# Reading a Nanobody Interface with Gamma-Glutamylcyclotransferase

Our starting design is a 125-residue nanobody that rests against gamma-glutamylcyclotransferase from Arcticibacterium luteifluviistationis, mainly through its CDR3 loop. Every structure and binding outcome here is computed, not measured.

Target sequence: MSLLFVYGTLMKKYKPNEWSAFLQKNATYVGEASVEGKLYRIDFYPGLVKAEGTVYGEVYKLHEPELVLPRLDDYEDFRPDNLDDSLYLRENVEVKMLHNQKKKTSLIYYFNKSVKYYSEITSGRFSPL

Starting nanobody: DVQLVESGGGLVNPGGSLRLSCAASGRTISTDSMGWFRQAPGKEREFVVAISRTGSTHDAVSLEGRFTISRDNAKNTVYLQINSLRPEDTAVYYCASRRSSPNSPKLGPGIAEYWGQGTLVTVSS

Structure prediction before any mutation:
């Protein structure tokens, strides 16, 4: 079973797009959750880095992770054979479900470039401009 | 060496349309995510629209779908179609590129590898 935590353009509460539609077709929404980290506005999309802080997002249970993850990796520009060049890195993380405070292990995409050019989203919640 | 050269800017009336071009040289754009940014006087450069190698696009929500990117890999060129022009669209428009995975349209100031020098669009009032 593979859970995925999303915090940006893949969220169902974000502006609909072909990739959030792809996720919703191939996964079951589990609920809202939080994760430790800091959120930055990169452009039309955010980046999450490991740091003290709280970031909020949505958890999905992937129907067929071995088919779904390669497509999401492509969108996130995660390159498992070249981690240094990847825009995001897919890793496991502990998330905390908001409705019951239970902790779960989930996949996440961490931003893998410097955040020095970008402003922190201090609310920890991404929304369209 | 890689160059991106924008063209097609100029003075236009409100409500009009304009098509900008970005011709690339020194590298084929077939390996790249491409995008358009703009900078109005006194403002920071802002995202307009981007397109992946395979044609997946994202646009700025605030622009209400008035800006459409397309690519022609055979001509090594990307385009920006701007419709329903408003005075607030007055800006220098910049083309940007980054080598990417096929379906990622993601770009940004610290992410893009190459930038054009820009083309000015002025919407009269």
């Amino acid at each position: 079973m593979s859970l995925l935590f999303v915090y940006g353009t893949l969220m169902k509460k974000y502006k609909p797009n072909e990739w959030s539609a792809f996720l919703q077709k191939n996964a079951t929404y589990v609920g809202e959750a939080s994760v430790e980290g800091k959120l930055y506005r990169i452009d039309f999309y955010p980046g999450l880095v490991k740091a003290e802080g709280t970031v909020y997002g949505e958890v999905y249970k992937l129907h067929e992770p071995e088919l779904v993850l390669p497509r999401l990796d492509d969108y996130e520009d995660f390159r498992p054979d070249n981690l240094d060049d990847s825009l995001y890195l897919r890793e496991n993380v502990e998330v905390k479900m908001l409705h019951n405070q239970k902790k779960k292990t989930s996949l996440i995409y961490y931003f893998n470039k410097s955040v020095k050019y970008y402003s922190e989203i201090t609310s920890g919640r991404f929304s369209p401009l | 060496d890689v160059q991106l050269v924008e063209s097609g800017g100029g003075l236009v009336n409100p409500g009009g349309s304009l098509r900008l071009s970005c011709a690339a040289s020194g590298r084929t754009i077939s390996t790249d995510s491409m995008g358009w940014f703009r900078q109005a006087p006194g403002k920071e450069r802002e995202f307009v629209v981007a397109i992946s190698r395979t044609g997946s696009t994202h646009d700025a929500v605030s622009l209400e779908g008035r800006f459409t990117i397309s690519r022609d890999n055979a001509k090594n060129t990307v385009y920006l179609q701007i419709n329903s022009l408003r005075p607030e669209d007055t800006a220098v428009y910049y083309c940007a590129s980054r080598r990417s995975s096929p379906n990622s349209p993601k770009l940004g100031p610290g992410i893009a590898e190459y930038w054009g020098q820009g083309t000015l669009v002025t919407v009269s009032s």

Numbering is sequential along each chain and follows no antibody scheme. In CDR3, Arg98, Ser101 and Asn103 meet the acidic patch of target Asp74 and Asp77. Binder Lys106 reaches among three target tyrosines to form a salt bridge with target Glu76, while binder Ile111 lies against target Leu87, Phe111 and Lys113. Framework Phe37 and Phe47 cover the target loop bearing Asp43 and Phe44.

## 1. Pro105Ile

Is the Pro105Ile variant predicted to bind more tightly or more loosely than the starting design?

Result: More tightly. In CDR3, proline touches target Tyr75, whereas isoleucine also reaches target Phe44. Spanning both rings with a hydrophobic side chain plausibly outweighs the contacts binder Ser104 loses with that tyrosine. This variant becomes the running best.

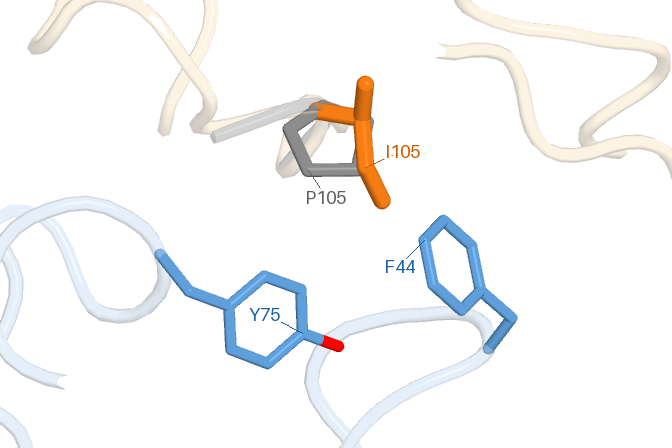
Pro105Ile beside target Phe44 and Tyr75, with the old side chain gray, the new one orange and target residues blue. Dashes in these pictures mark polar contacts in a single prediction; the discussion ignores those that don't recur across predictions.

## 2. Pro102Tyr/Leu107Ile/Gly108Leu/Ile111Thr

Should we expect the target to be bound less tightly after Pro102Tyr/Leu107Ile/Gly108Leu/Ile111Thr?

Result: Yes, far less tightly, by prediction. These CDR3 positions previously touch target Asp74, Tyr45 and the hydrophobic patch around Leu87. The variant cannot be placed reliably, so we cannot read new contacts or blame one mutation. We discard it.

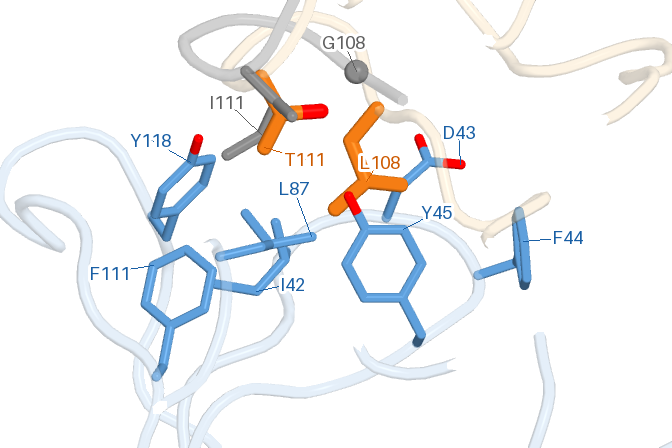
Ile111Thr and Gly108Leu, laid onto the earlier pose, near target Ile42, Tyr45, Leu87 and Phe111.

## 3. His58Phe

What is your verdict on His58Phe: tighter, looser or the same predicted binding?

Result: About the same. This CDR2 histidine leans on target Phe44, and phenylalanine extends the contact to target Tyr14 and Asn17. The wider footprint brings no clear benefit, so histidine stays.

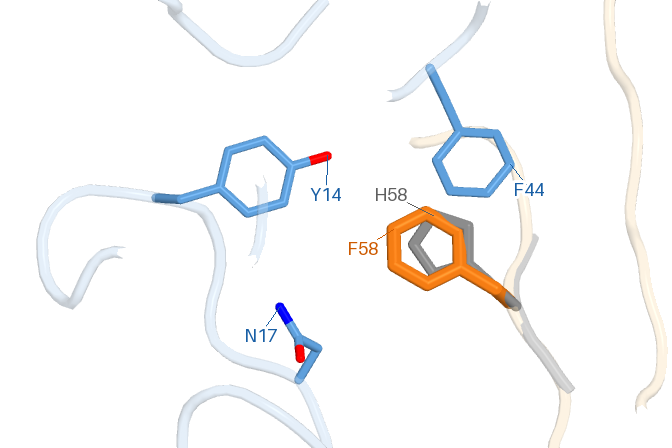
His58Phe with target Tyr14, Asn17 and Phe44.

## 4. Ser56Thr

How does Ser56Thr fare in the predictions against the running best?

Result: About equally. In CDR2, serine hydrogen-bonds to target Glu18, while threonine only grazes target Glu18 and Trp19. That bond apparently contributes little, perhaps because water can replace it. We keep serine.

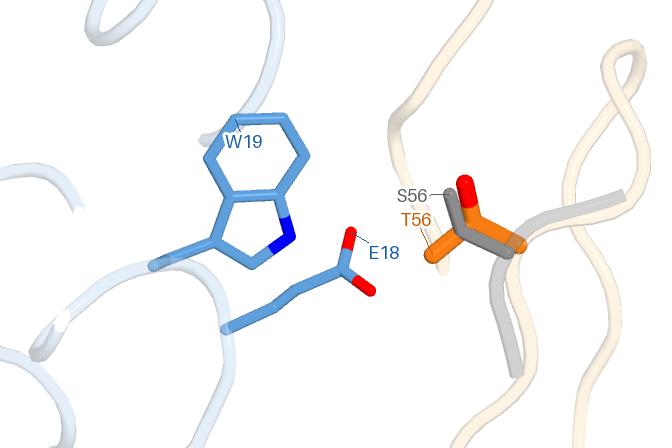
Ser56Thr beside target Glu18 and Trp19.

## 5. Arg99Asp/Ser101Lys/Leu107Val/Pro109Leu

Is predicted binding diminished in the Arg99Asp/Ser101Lys/Leu107Val/Pro109Leu variant?

Result: No, it is essentially unchanged. Within CDR3, Asp99 gains a salt bridge to target Arg79, and Leu109 reaches target Tyr117. Binder Lys101 also touches that arginine but gives up a side-chain hydrogen bond to target Asp77, and binder Val107 loses the backbone bond to target Tyr45. Gains and losses may cancel, and nothing is carried forward.

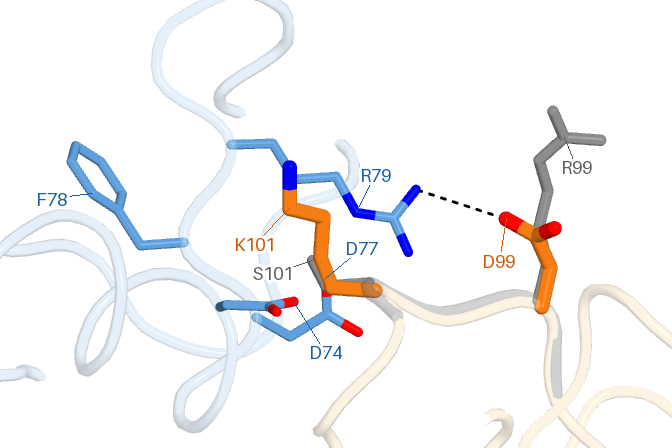
Ser101Lys and Arg99Asp near target Asp74, Asp77 and Arg79.

## 6. Asn103Ser

For Asn103Ser, in which direction, if any, does predicted binding move?

Result: Upward: it improves. Both CDR3 residues lie against target Trp19 and Asp74 and hydrogen-bond to the aspartate through backbone and side chain. The contacts therefore do not explain the gain, though the shorter serine may fit more comfortably. This becomes the running best.

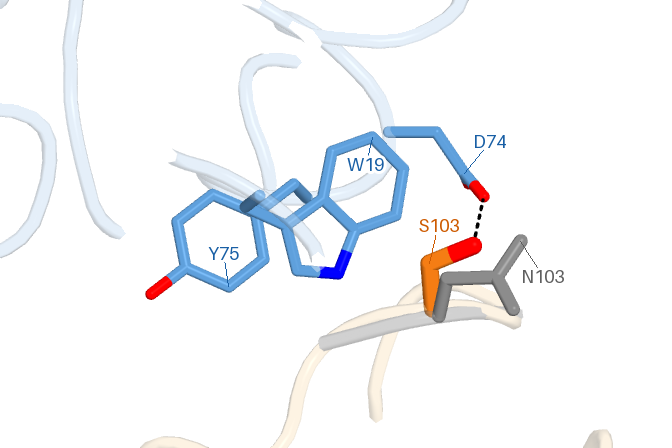
Asn103Ser with target Trp19, Asp74 and Tyr75.

## 7. Ser103Ile

Can you tell whether Ser103Ile is predicted to bind more tightly or more loosely than the running best?

Result: More loosely. Isoleucine adds contact with target Tyr75 but has no hydroxyl to offer target Asp74, and binder Ile105 loses its own contact with the tyrosine. A small polar residue seems better suited here, so serine remains.

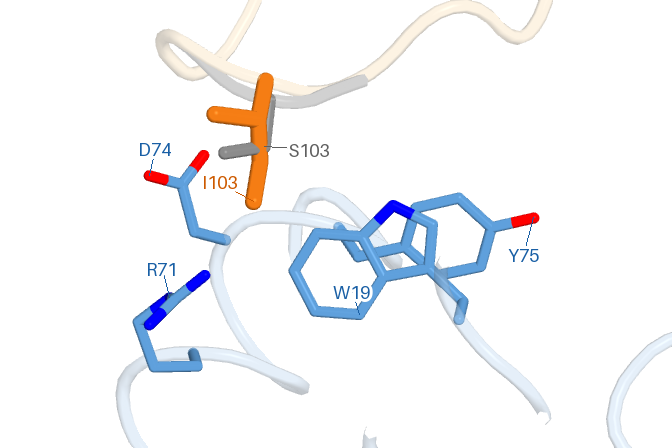
Ser103Ile among target Trp19, Arg71, Asp74 and Tyr75.

## 8. His58Leu/Ser101Tyr/Ser103Asn/Gly110Tyr

Is the target expected to be bound less tightly after His58Leu/Ser101Tyr/Ser103Asn/Gly110Tyr?

Result: Yes, less tightly. Binder Leu58 adds contact with target Asn17 and Trp19, and binder Tyr110 settles against target Tyr117 and Tyr118. However, binder Tyr101 loses serine's side-chain hydrogen bonds to target Asp74 and Asp77, and Ser103Asn reverses an earlier gain. Both may contribute to the decline, and all four mutations are dropped.

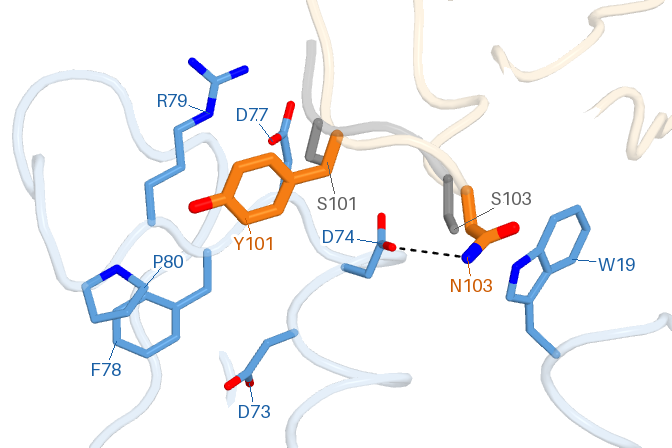
Ser101Tyr and Ser103Asn near target Trp19, Asp74, Asp77 and Arg79.

## 9. Ser101Gly

What is the computed verdict on Ser101Gly: tighter, looser or the same?

Result: Looser. Glycine keeps the backbone hydrogen bond to target Asp77 but loses serine's other bonds and packing with target Asp74 and Asp77. This suggests that a side chain against these aspartates matters, and glycine may also slacken the loop. Serine stays.

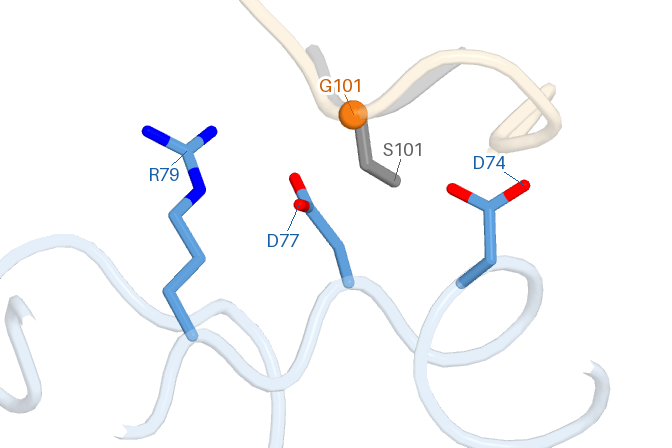
Ser101Gly beside target Asp74, Asp77 and Arg79.

## 10. Gly108Ile

How is Gly108Ile predicted to fare against the running best?

Result: Far worse. This CDR3 glycine just brushes target Tyr45. Isoleucine meets target Leu87, Phe111 and Lys113, the patch binder Ile111 uses in the running best. The nanobody shifts, and its framework loses contacts with target Phe44 and Lys15. The original pose probably lacks room for this side chain, and we keep glycine.

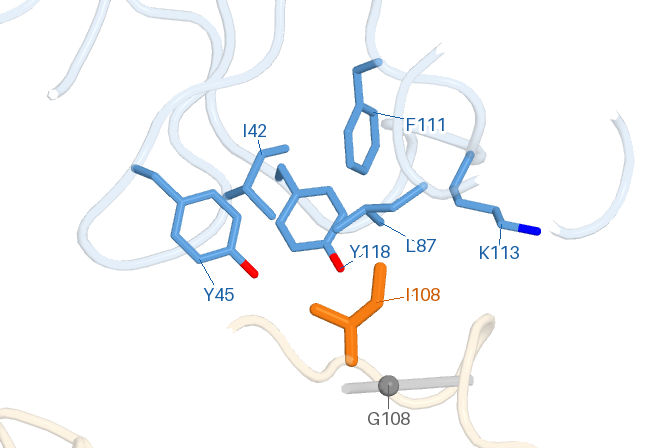
Gly108Ile, with the old binder laid onto the new pose, near target Tyr45, Leu87, Phe111 and Lys113.

## 11. Ile111Leu

Does Ile111Leu diminish modelled binding?

Result: No, it holds about level. Both CDR3 side chains touch target Ile42, Leu87 and Lys113, with leucine trading target Phe111 for Tyr45. The patch seems to accept either aliphatic shape, and the running best keeps isoleucine.

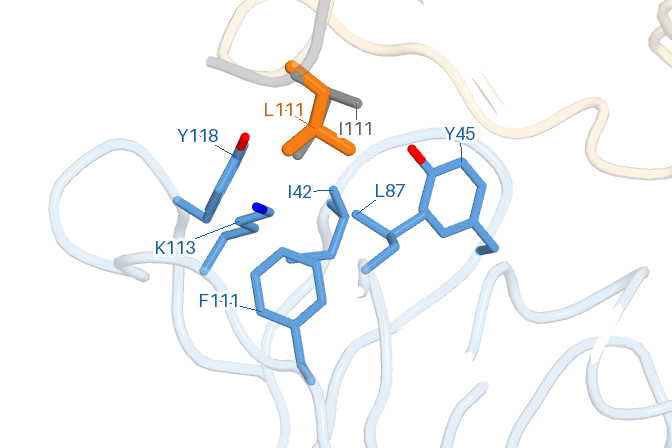
Ile111Leu among target Ile42, Tyr45, Leu87, Phe111 and Lys113.

## 12. Ser56Arg/Pro102Arg/Lys106Arg/Leu107Gly

Which way, if either, does predicted binding go with Ser56Arg/Pro102Arg/Lys106Arg/Leu107Gly?

Result: Steeply downward. The nanobody adopts a different pose, with its Arg56 on target Phe44 and its Arg102 on target Tyr75. Binder Arg106 pairs with target Asp43 instead of Glu76, and binder Gly107 lacks the backbone bond to target Tyr45. Losing the lysine's snug seat is a plausible cause, although no mutation is isolated. We discard the variant.

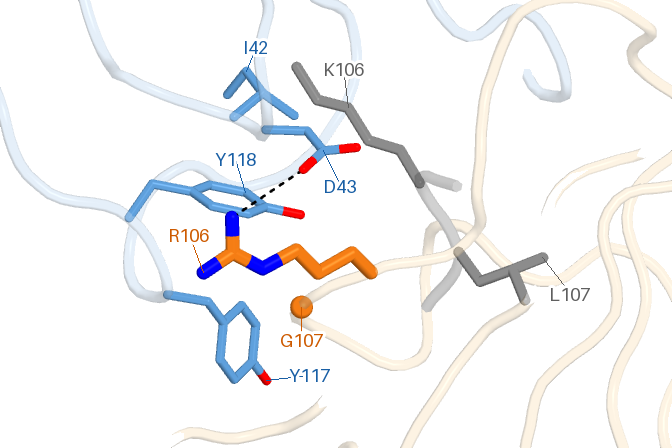
Lys106Arg and Leu107Gly, with the old binder laid onto the new pose, near target Asp43, Tyr117 and Tyr118.

## 13. Ser101Arg/Pro102Tyr/Ser103Lys/Lys106Glu

Would you expect Ser101Arg/Pro102Tyr/Ser103Lys/Lys106Glu to bind more tightly or more loosely than the running best?

Result: Far more loosely, by prediction. Binder Lys103 takes over the salt bridge to target Glu76, while binder Glu106 ends up near the like-charged target Asp43. Binder Arg101 pairs with target Asp74 and binder Tyr102 reaches target Trp19, but the pose shifts and binder Phe47 and His58 leave target Phe44. Supplying the lysine from another position apparently does not rescue this combination, which we drop.

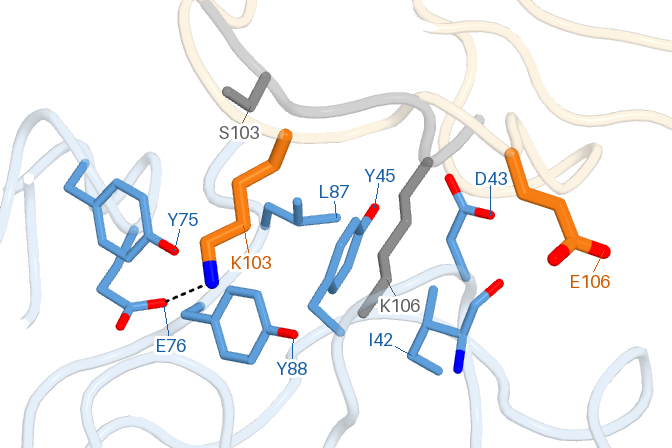
Ser103Lys and Lys106Glu, with the old binder laid onto the new pose, near target Asp43, Tyr45, Tyr75 and Glu76.

## 14. Ser104Arg

Will the modelled target be bound less tightly after Ser104Arg?

Result: Yes, much less tightly. This CDR3 serine only skims target Asp74, Tyr75 and Asp77. Arginine presses against the tyrosine and forms a salt bridge with target Glu76, but binder Ile105 loses both target Phe44 and Tyr75. The new charge pair probably costs more in packing than it repays, so serine stays.

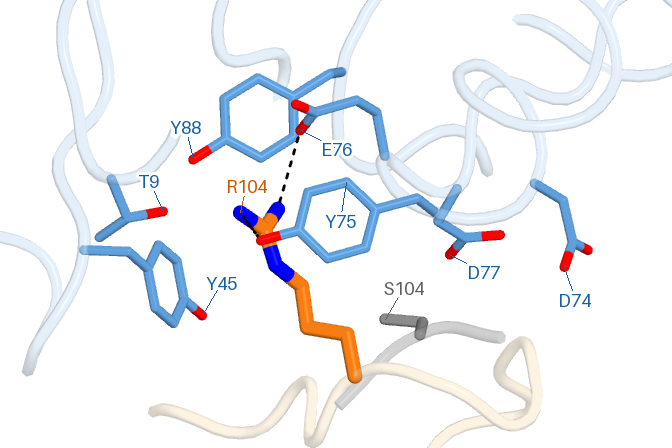
Ser104Arg beside target Asp74, Tyr75, Glu76 and Asp77.

## 15. Ile111Tyr

Your verdict on Ile111Tyr: is predicted binding tighter, looser or the same?

Result: Much looser. Tyrosine keeps isoleucine's partners and adds a hydrogen bond to target Tyr45, while the backbone bond to target Tyr118 passes from binder Pro109 to Gly110. These contacts do not explain so large a loss, though the bulky ring may strain the loop. We keep isoleucine.

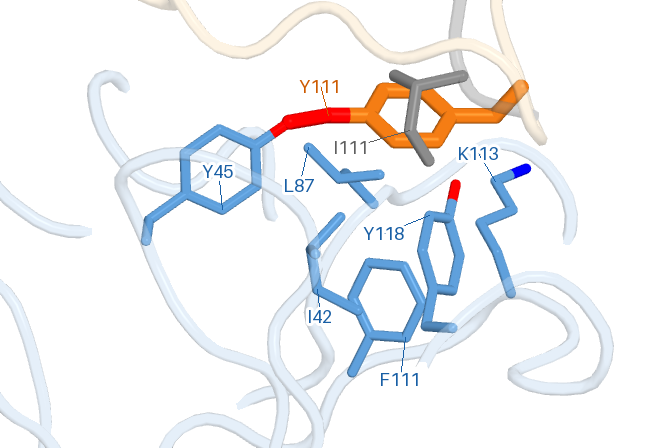
Ile111Tyr among target Ile42, Tyr45, Leu87, Phe111 and Tyr118.

## 16. Ser33Ala/His58Phe/Ser101Thr/Gly110His

How is Ser33Ala/His58Phe/Ser101Thr/Gly110His predicted to fare against the running best?

Result: Better. Binder Thr101 stays against target Asp74 and Asp77 and adds target Arg79, despite losing one side-chain hydrogen bond. Binder His110 rests on target Tyr117, which glycine hardly reaches, and binder Phe58 again adds target Tyr14 and Asn17. CDR1 position 33 makes no lasting contact before or after. His58Phe alone is neutral in variant 3, and we cannot apportion the credit here. All four mutations enter the running best.

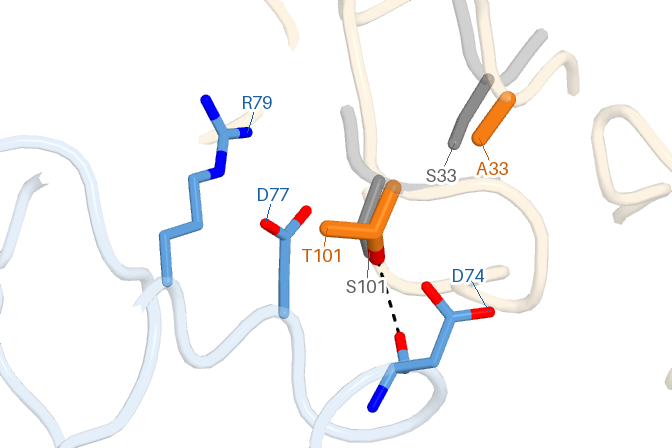
Ser101Thr and Ser33Ala, shown with target Asp74, Asp77 and Arg79.

## 17. Ser104Trp

Is computed binding diminished in the Ser104Trp variant?

Result: Yes, greatly. Serine now touches target Asp77, and tryptophan also reaches target Leu87, but binder Thr101 loses its hold on target Asp77 and Arg79. As with arginine, bulk here appears to dislodge neighbours in the loop. Serine stays.

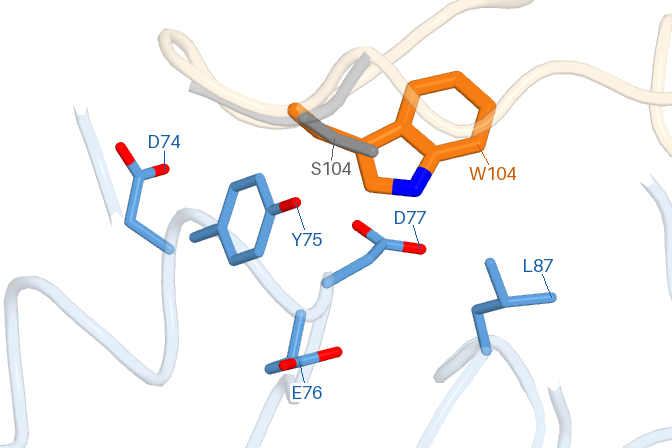
Ser104Trp near target Asp74, Asp77 and Leu87.

## What this target wants from a binder

The best design overall is variant 16, which carries Ser33Ala/His58Phe/Ser101Thr/Asn103Ser/Pro105Ile/Gly110His. It is predicted to bind far better than the start, through a confidently modelled interface.

Final nanobody: DVQLVESGGGLVNPGGSLRLSCAASGRTISTDAMGWFRQAPGKEREFVVAISRTGSTFDAVSLEGRFTISRDNAKNTVYLQINSLRPEDTAVYYCASRRSTPSSIKLGPHIAEYWGQGTLVTVSS

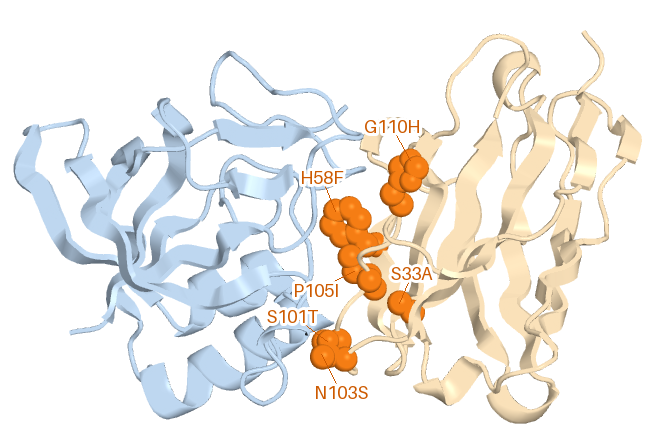
The final complex, with the target pale blue, the binder pale orange and side chains that differ from the start as orange spheres.

CDR3 carries most of the interface. The predictions favor small hydroxyl-bearing residues facing target Asp74 and Asp77: serine or threonine at binder position 101, and serine at 103. They favor hydrophobic isoleucine at binder position 105, spanning target Phe44 and Tyr75, and isoleucine or leucine at binder position 111, against the patch around target Leu87. Binder Lys106 appears worth keeping for its salt bridge to target Glu76, although it is only ever changed alongside other residues. Binder Phe37, Phe47 and Phe58 complete the surface around target Asp43 and Phe44.

In the binder, the predictions argue against bulk in place of Ser104 or Gly108, glycine at 101, isoleucine at 103 and tyrosine at 111. Several of these mutations gain contacts while their neighbours lose them, so judge each new side chain by what happens to the whole loop.